The surface this nanobody covers on its target, a DUF2513 domain-containing protein from Bacillaceae, is made up of a loop, the strands beside it and short stretches of helix. All the structures and binding outcomes here are computed, and none has been measured.

Target sequence: MKLNYDCVRSILLELEENLTLNDGVTLYQLKDFETFKEYGYETSVYALTKLIEADFLNGSVSRADNKIDYIGVGSITWDGHQFLDNIRDNAVWSKTKDAVKSLSSVSLSILSNVGESITKKLIGLE

Starting nanobody: QVQLQESGGGLVQAGGSLRLSCAASGSLDGIQNTGWYRQAPGKEREFVAAIYASGKINYADSVKGRFTISRDNAKNTVYLQMNSLKPEDTAVYYCAVLRYGDKFNLYWGQGTQVTVSS

Computed backbone of the complex, before any changes:
């Protein structure tokens, strides 16, 4: 299943807006998030699991019978914040996607590096 | 370990009210979220209301304005006041706690039946 970059960014932004330091949410609540309504259950759950695996989100995925049983999500990690900060700005994100669109796919690490490079140009660091 | 005990369920006529209680015991540090969920026969379990560690409150759209979640920290108890009940609110209501640790842990109560007759 392909990782949807817009969904990944949307999840991180929505979690940042809705959770404070000691808060957490369950998959049952995430289903009511705007991201889940926009991208659908499968795309959003896949993005969540990859963000947790990549240590961009503090969270846990529980599986039973080869199915997701539950997800709990807490804070965005240090690495998750660095990733998000490189791509949160709409102009940066648009240019980041344009920069990688000719490739069949790129890693989250590459997306972050491209976003950082674009940000440096915008603030005059070249 | 968190143990949860729901109470306050029962049979009520449409338009009526019930107050559910969820008493928590055990290891109560690191609770990120305490919430109410419900499951009607033949349907998937769904979110009803939650109160976060921060005190922020969330409601499902279907219950907003009719249900009120509250917390009594001295008693380690979370309440769900259910007003203007409808037959579609008929379900088993579960309390759940999301507790931080090395892994996020979701703990469930045993459930309490709410039946709303027309």
């Amino acid at each position: 299943m392909k990782l949807n970059y817009d969904c990944v960014r949307s999840i991180l932004l929505e979690l940042e807006e809705n959770l404070t330091l000691n808060d957490g949410v369950t998959l049952y609540q995430l289903k009511d998030f705007e991201t889940f309504k926009e991208y659908g259950y499968e795309t959003s759950v896949y993005a969540l699991t990859k963000l947790i695996e990549a240590d961009f989100l503090n969270g846990s995925v529980s599986r039973a019978d080869n199915k997701i049983d539950y997800i709990g999500v807490g804070s965005i990690t240090w690495d998750g914040h660095q990733f998000l900060d490189n791509i949160r700005d709409n102009a940066v994100w648009s240019k980041t996607k344009d920069a990688v669109k000719s490739l069949s796919s790129v890693s989250l690490s590459i997306l972050s590096n491209v976003g950082e490079s674009i940000t440096k140009k915008l603030i005059g660091l070249e | 370990q968190v143990q949860l005990q729901e109470s306050g369920g029962g049979l009520v006529q449409a338009g009526g009210s019930l107050r559910l209680s969820c008493a928590a015991s055990g290891s109560l540090d690191g609770i990120q979220n305490t919430g109410w969920y419900r499951q009607a026969p033949g349907k998937e379990r769904e979110f009803v209301a939650a109160i976060y560690a921060s005190g922020k409150i969330n409601y499902a759209d279907s219950v907003k304005g009719r249900f009120t979640i509250s917390r009594d920290n001295a008693k380690n108890t979370v309440y769900l006041q259910m007003n203007s009940l409808k037959p579609e609110d008929t379900a088993v209501y579960y309390c759940a706690v999301l507790r931080y640790g090395d892994k996020f842990n979701l703990y469930w109560g045993q459930g309490t039946q709410v039946t709303v007759s027309s």

Residues are numbered sequentially along each chain, not by an antibody scheme. Each candidate edits the template, the best nanobody so far, and is compared with it.

## Candidate 1

Q: The binder's S54, in CDR2, hydrogen-bonds to the target's D23. L106, in CDR3, rests against the target's T26 and Y70, bonding to Y70 through its backbone. What do S54N and L106Y do?

A: Predicted affinity falls sharply, and no reliable binding pose emerges. Both side chains grow and may crowd their sites, but their effects cannot be separated.

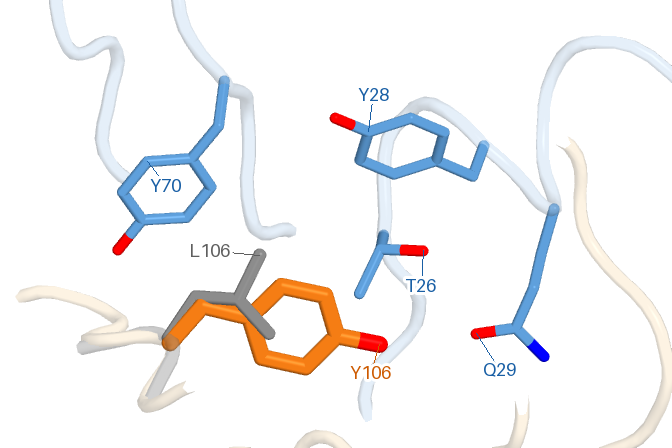
L106Y, laid onto the template's pose, with the old side chain gray, the new one orange and target T26, Y28, Q29 and Y70 blue. The close-ups each come from a single predicted structure, whose polar contacts are dashed; the description keeps to bonds found in a majority of the models.

## Candidate 2

Q: In CDR2, Y52 lies against the target's L19, D23 and V25 and hydrogen-bonds to Q29, while K56 bonds to the target's N18. How do Y52E and K56R fare?

A: They bring a steep fall in predicted affinity. The pose shifts and R56 makes little contact. E52 still bonds to the target's Q29 but puts a negative charge beside D23, a likely source of repulsion. New salt bridges from the framework do not compensate.

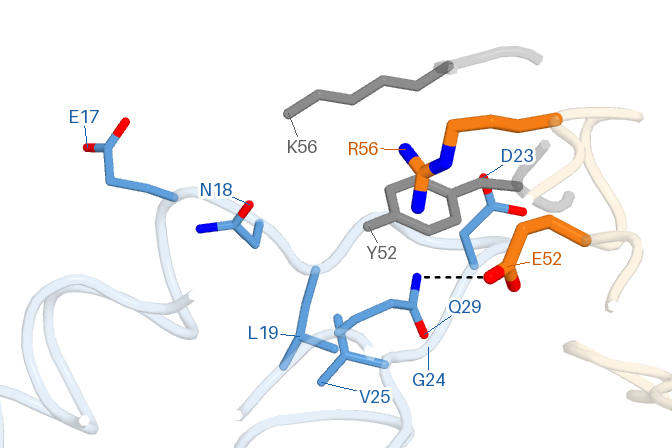
Y52E and K56R near target N18, L19, D23, V25 and Q29.

## Candidate 3

Q: In CDR3, L98 nestles against the target's G24, V25, T26 and G72, while N105 only grazes Y70. What follows from L98S with N105M?

A: Predicted affinity falls a long way, and the binder cannot be placed with confidence. Small, polar serine probably fails to cover the patch that leucine does, though N105M may contribute.

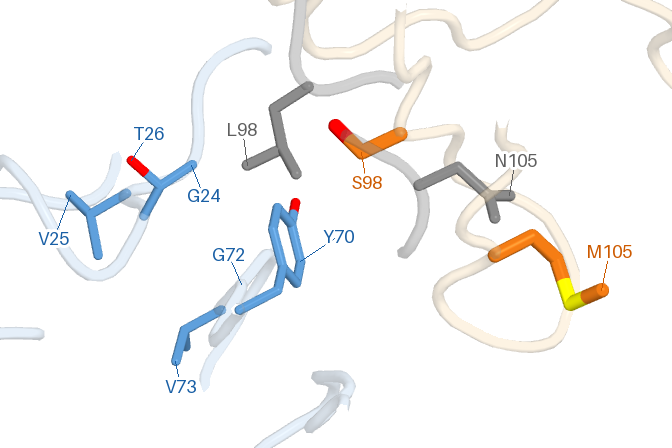
L98S and N105M with target G24, V25, T26, Y70 and G72.

## Candidate 4

Q: Q32, in CDR1, lies along the target's N22, D23 and G24 and hydrogen-bonds to the backbone of D23. What if Q32Y is paired with N105M, at the edge of the target's Y70?

A: Predicted affinity falls. Y32 covers the same residues without the hydrogen bond, and M105 stays peripheral. The binder's N33 and Y37 also lose their bonds to the target's Q29 and T26, respectively, so weaker polar contact may be the cause.

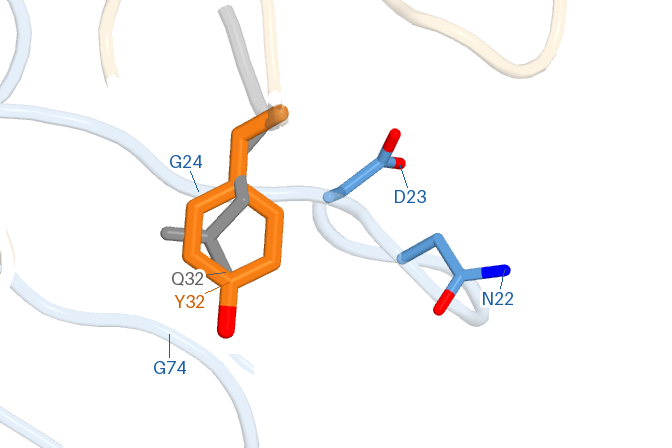
Q32Y beside target N22, D23 and G24.

## Candidate 5

Q: What does L98H do on its own, replacing the leucine that meets the target's G24, V25, T26 and G72?

A: The fall in predicted affinity is large, with no dependable pose. Histidine's flat, polar ring probably suits this patch less well than a branched hydrocarbon does.

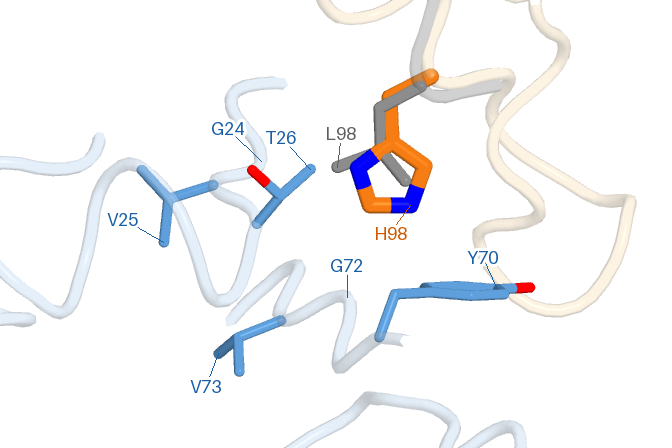
L98H among target G24, V25, T26 and G72.

## Candidate 6

Q: N33, in CDR1, hydrogen-bonds to the target's Q29 and the backbone of G24. What is the effect of N33R?

A: Predicted affinity falls steeply, and the pose becomes uncertain. Arginine can donate hydrogen bonds too, but it may be too long for this space.

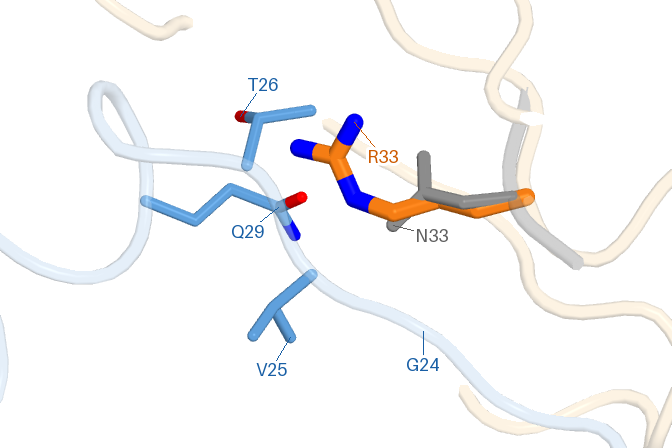
N33R, laid onto the template's pose, near target G24, V25, T26 and Q29.

## Candidate 7

Q: Y52 contacts the target's L19, D23 and V25 and bonds to Q29. What happens when Y52F removes its hydroxyl?

A: Here predicted affinity falls. F52 keeps the packing but cannot bond to the target's Q29, which suggests that this bond is useful in the current template.

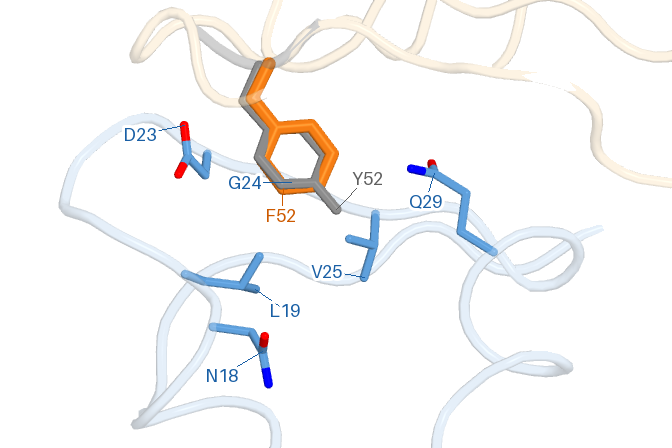
Y52F with target L19, D23, V25 and Q29.

## Candidate 8

Q: A53, in CDR2, touches the target's N22 and bonds through its backbone to D23. How does A53G fare?

A: Predicted affinity rises, and this candidate becomes the template. G53 itself makes little contact, and L98 loses touch with the target's T26, but Q32 gains a backbone-to-backbone hydrogen bond with the target's G24. Removing the methyl group may let the binder's loops settle more comfortably.

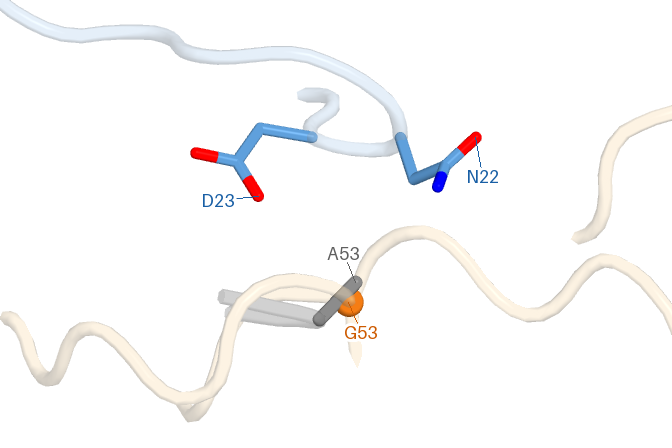
A53G beside target N22 and D23.

## Candidate 9

Q: Q32 now lies against the target's N22 and D23 and bonds to the backbones of D23 and G24. N33 bonds to the target's G24 and Q29. What do Q32R and N33S do together?

A: The pair makes predicted affinity rise, and both edits enter the template. R32 keeps the packing and the G24 bond, while S33 makes only faint contact. The target's Q29 now bonds to the binder's Y37 instead of Y52, and Y37 lets go of T26. The binder's L98 regains T26, and its Y100 reaches N58. Arginine may suit the acidic D23 nearby, though no salt bridge appears and neither edit can be credited alone.

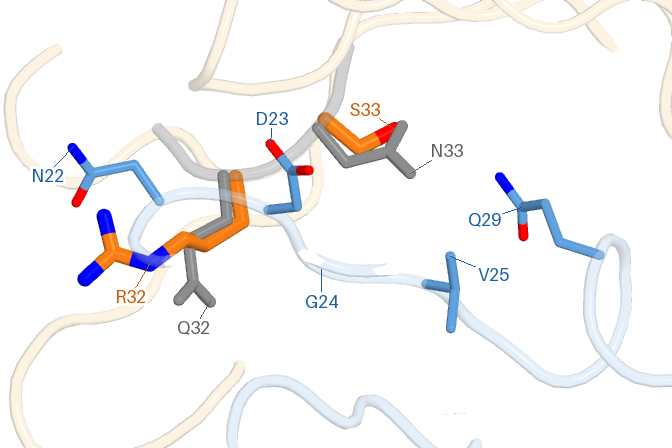
Q32R and N33S along target N22, D23, G24 and Q29.

## Candidate 10

Q: G53 now shares a backbone hydrogen bond with the target's N22. F104, in CDR3, spreads over the target's N58 to S60 and G72 to G74, its backbone bonding to S60 and Y70. What comes of G53A with F104Y?

A: Predicted affinity falls sharply. A53 touches the target's N22 without the backbone bond, and Y100 leaves N58. Y104 keeps the old contacts and even adds a bond to the target's G74 backbone. Restoring the methyl at 53 plausibly costs something, but the contacts do not explain so large a fall.

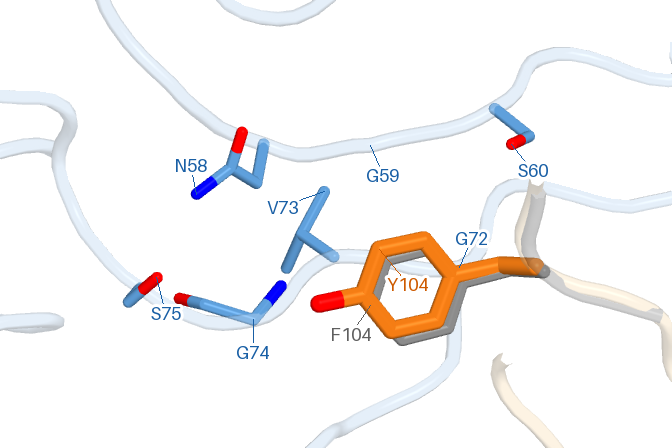
F104Y over target N58 to S60 and G72 to S75.

## Candidate 11

Q: Y52 now rests on the target's D23 and V25, and Y100, in CDR3, on N58. What do Y52N and Y100R bring?

A: A large fall in predicted affinity follows, without a trustworthy pose. Each edit swaps an aromatic ring for a more polar group, so lost packing at either site could be responsible.

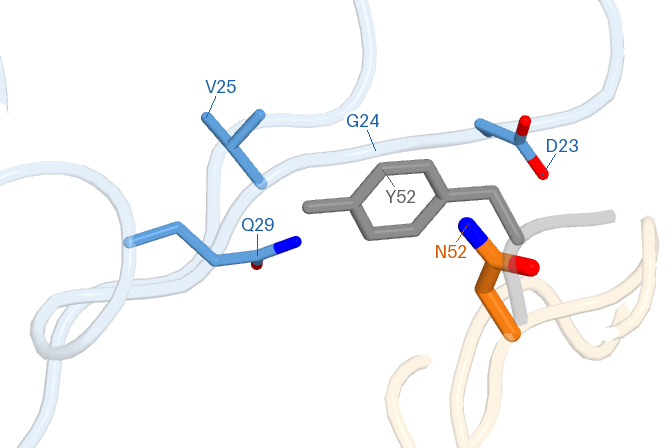
Y52N near target D23, G24, V25 and Q29.

## Candidate 12

Q: F104 covers the target's strands around G59 and G72, and L106 touches T26 and Y70. How do F104L and L106I, both hydrophobic swaps, fare?

A: Predicted affinity falls far below the template's. L104 retains contact with the target's G72 and V73 and the bond to S60, but gives up N58, G59, G74 and the bond to Y70. I106 loses the target's T26. Shape seems to matter here as well as hydrophobicity.

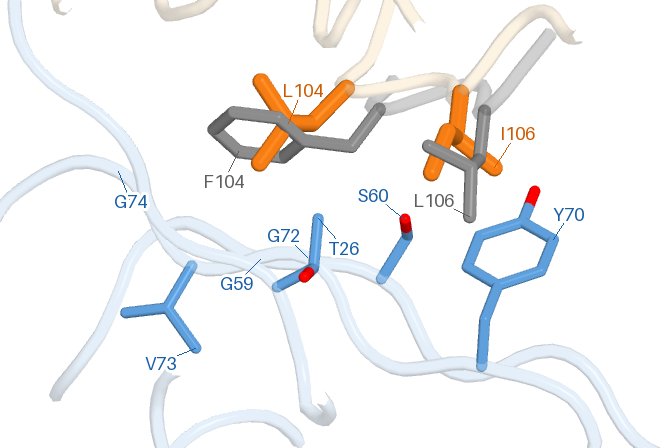
F104L and L106I with target T26, G59, S60, Y70 and G72 to G74.

## Candidate 13

Q: R32 lies along the target's N22 and D23, with a backbone bond to G24. What does R32N do?

A: This single edit makes predicted affinity fall steeply. N32 keeps the G24 bond and adds one to the target's N22 backbone, but the packing disappears. Arginine's length, and perhaps its charge, appears to be worth more than the new bond.

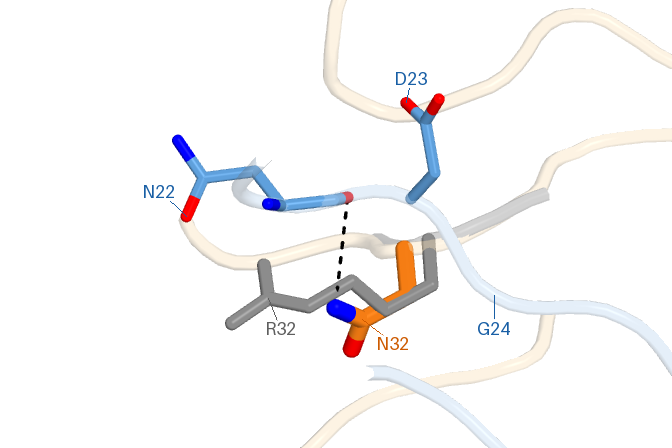
R32N beside target N22, D23 and G24.

## Candidate 14

Q: G53 bonds to the target's N22 backbone, and F104 spans the strands around G59 and G72. What happens with G53Y and F104L?

A: Predicted affinity falls heavily. Y53 leans on the target's N22 and bonds through its backbone to D23, while L104 again covers less of the strands. That smaller footprint is a likely cause, although bulk at 53 may also hurt.

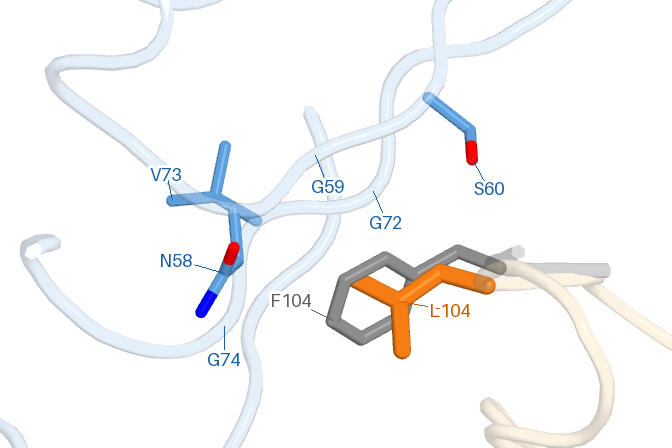
F104L over target N58 to S60 and G72 to G74.

## Candidate 15

Q: With G53 against the target's N22 and F104 across its strands, what is the result of G53K and F104S?

A: The result is a steep fall in predicted affinity, and no convincing complex forms. Serine cannot replace the ring's broad surface, and lysine may crowd the target's loop.

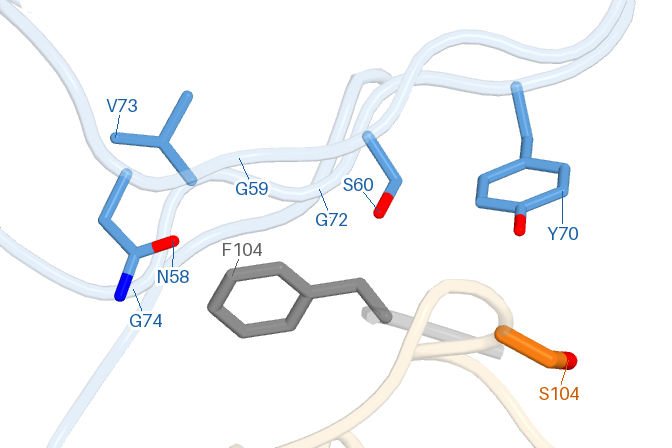
F104S with target N58 to S60, Y70 and G72 to G74.

## Candidate 16

Q: G53 meets the target's N22, and L98 its G24, V25, T26 and G72. How do G53S and L98Q fare?

A: Predicted affinity falls sharply, leaving the pose unresolved. Glutamine's polar amide is probably a poor substitute for leucine on this patch, but G53S may share the blame.

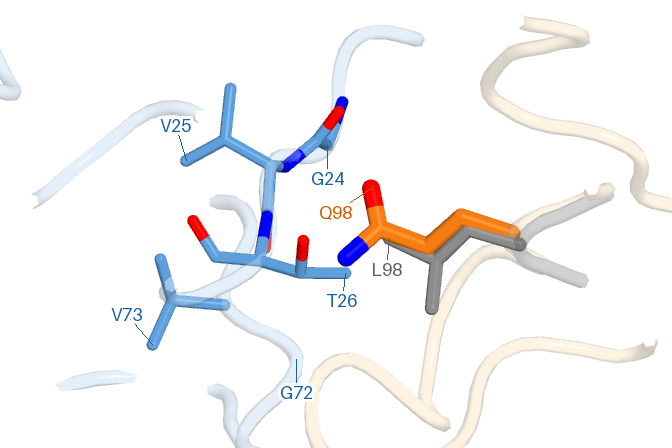
L98Q, laid onto the template's pose, among target G24, V25, T26 and G72.

## Candidate 17

Q: What does L98Y do, setting an aromatic ring where leucine touches the target's G24, V25, T26 and G72?

A: Once more predicted affinity falls a long way, with no reliable placement. Tyrosine is probably too bulky. Taken with the other edits at 98, this suggests that the site needs both leucine's size and its nonpolar character.

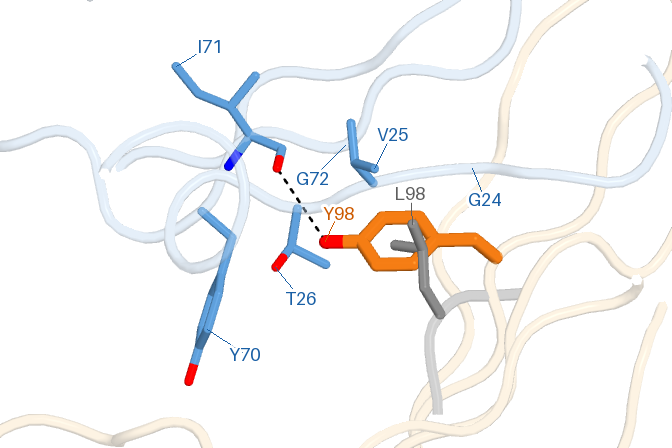
L98Y near target G24 to T26 and Y70 to G72.

## Candidate 18

Q: Y52 rests on the target's D23 and V25, and N105 just brushes Y70. What do Y52L and N105V do?

A: Predicted affinity rises, and both edits join the template. L52 keeps the same contacts, and V105 remains peripheral. The binder's S33 gains a bond to the target's Q29, Y37 regains T26, and the G53 backbone switches from N22 to D23. Unlike in candidate 7, Y52 has no bond to Q29 left to lose, which may make it replaceable. Either edit could supply the gain.

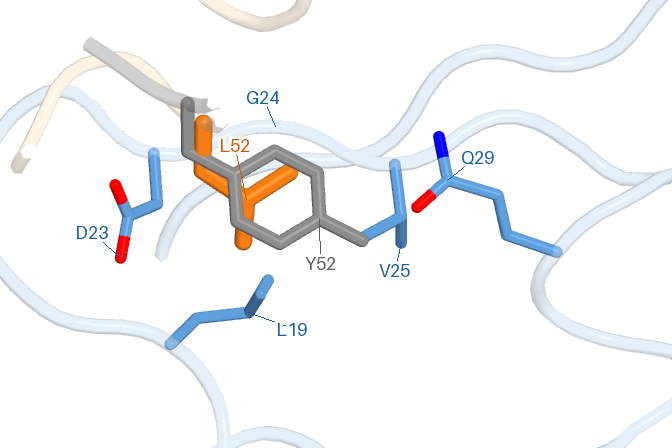
Y52L with target L19, D23, V25 and Q29.

## What the target wants

Candidate 18 is the best overall, carrying Q32R, N33S, Y52L, A53G and N105V. Its modelled interface is confident, and its predicted affinity is far above that of the starting nanobody.

Final nanobody: QVQLQESGGGLVQAGGSLRLSCAASGSLDGIRSTGWYRQAPGKEREFVAAILGSGKINYADSVKGRFTISRDNAKNTVYLQMNSLKPEDTAVYYCAVLRYGDKFVLYWGQGTQVTVSS

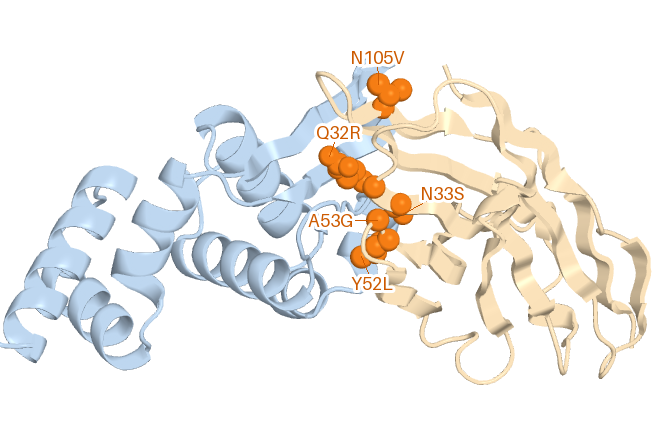
The final complex, with the target pale blue, the binder pale orange and side chains that differ from the start as orange spheres.

In CDR3, the predictions favor closely fitted hydrophobic side chains: L98 on the target's G24 to T26 and G72, F104 across its glycine-rich strands, and L106 against T26 and Y70. Y100 adds contact with the target's N58.

Along the target's N22 to V25 loop, they favor a long arginine at binder position 32, a small polar residue at 33, glycine at 53 and a side chain with nonpolar surface at 52. The binder's S54 and K56 hydrogen-bond to the target's D23 and N18, and the better designs keep a hydrogen-bond partner for the target's Q29.

The framework contributes too, though no edit tests it. The binder's Y37, R45, F47 and W108 surround the target's Y28, and its E44 and D61 form salt bridges with the target's K31 and K37.

The predictions argue against polar or bulky replacements at 98, arginine at 33 and asparagine at 32. On the weaker evidence of paired edits, they also discourage a smaller side chain at 104, restoring a side chain at 53, and placing a negative charge beside the target's D23.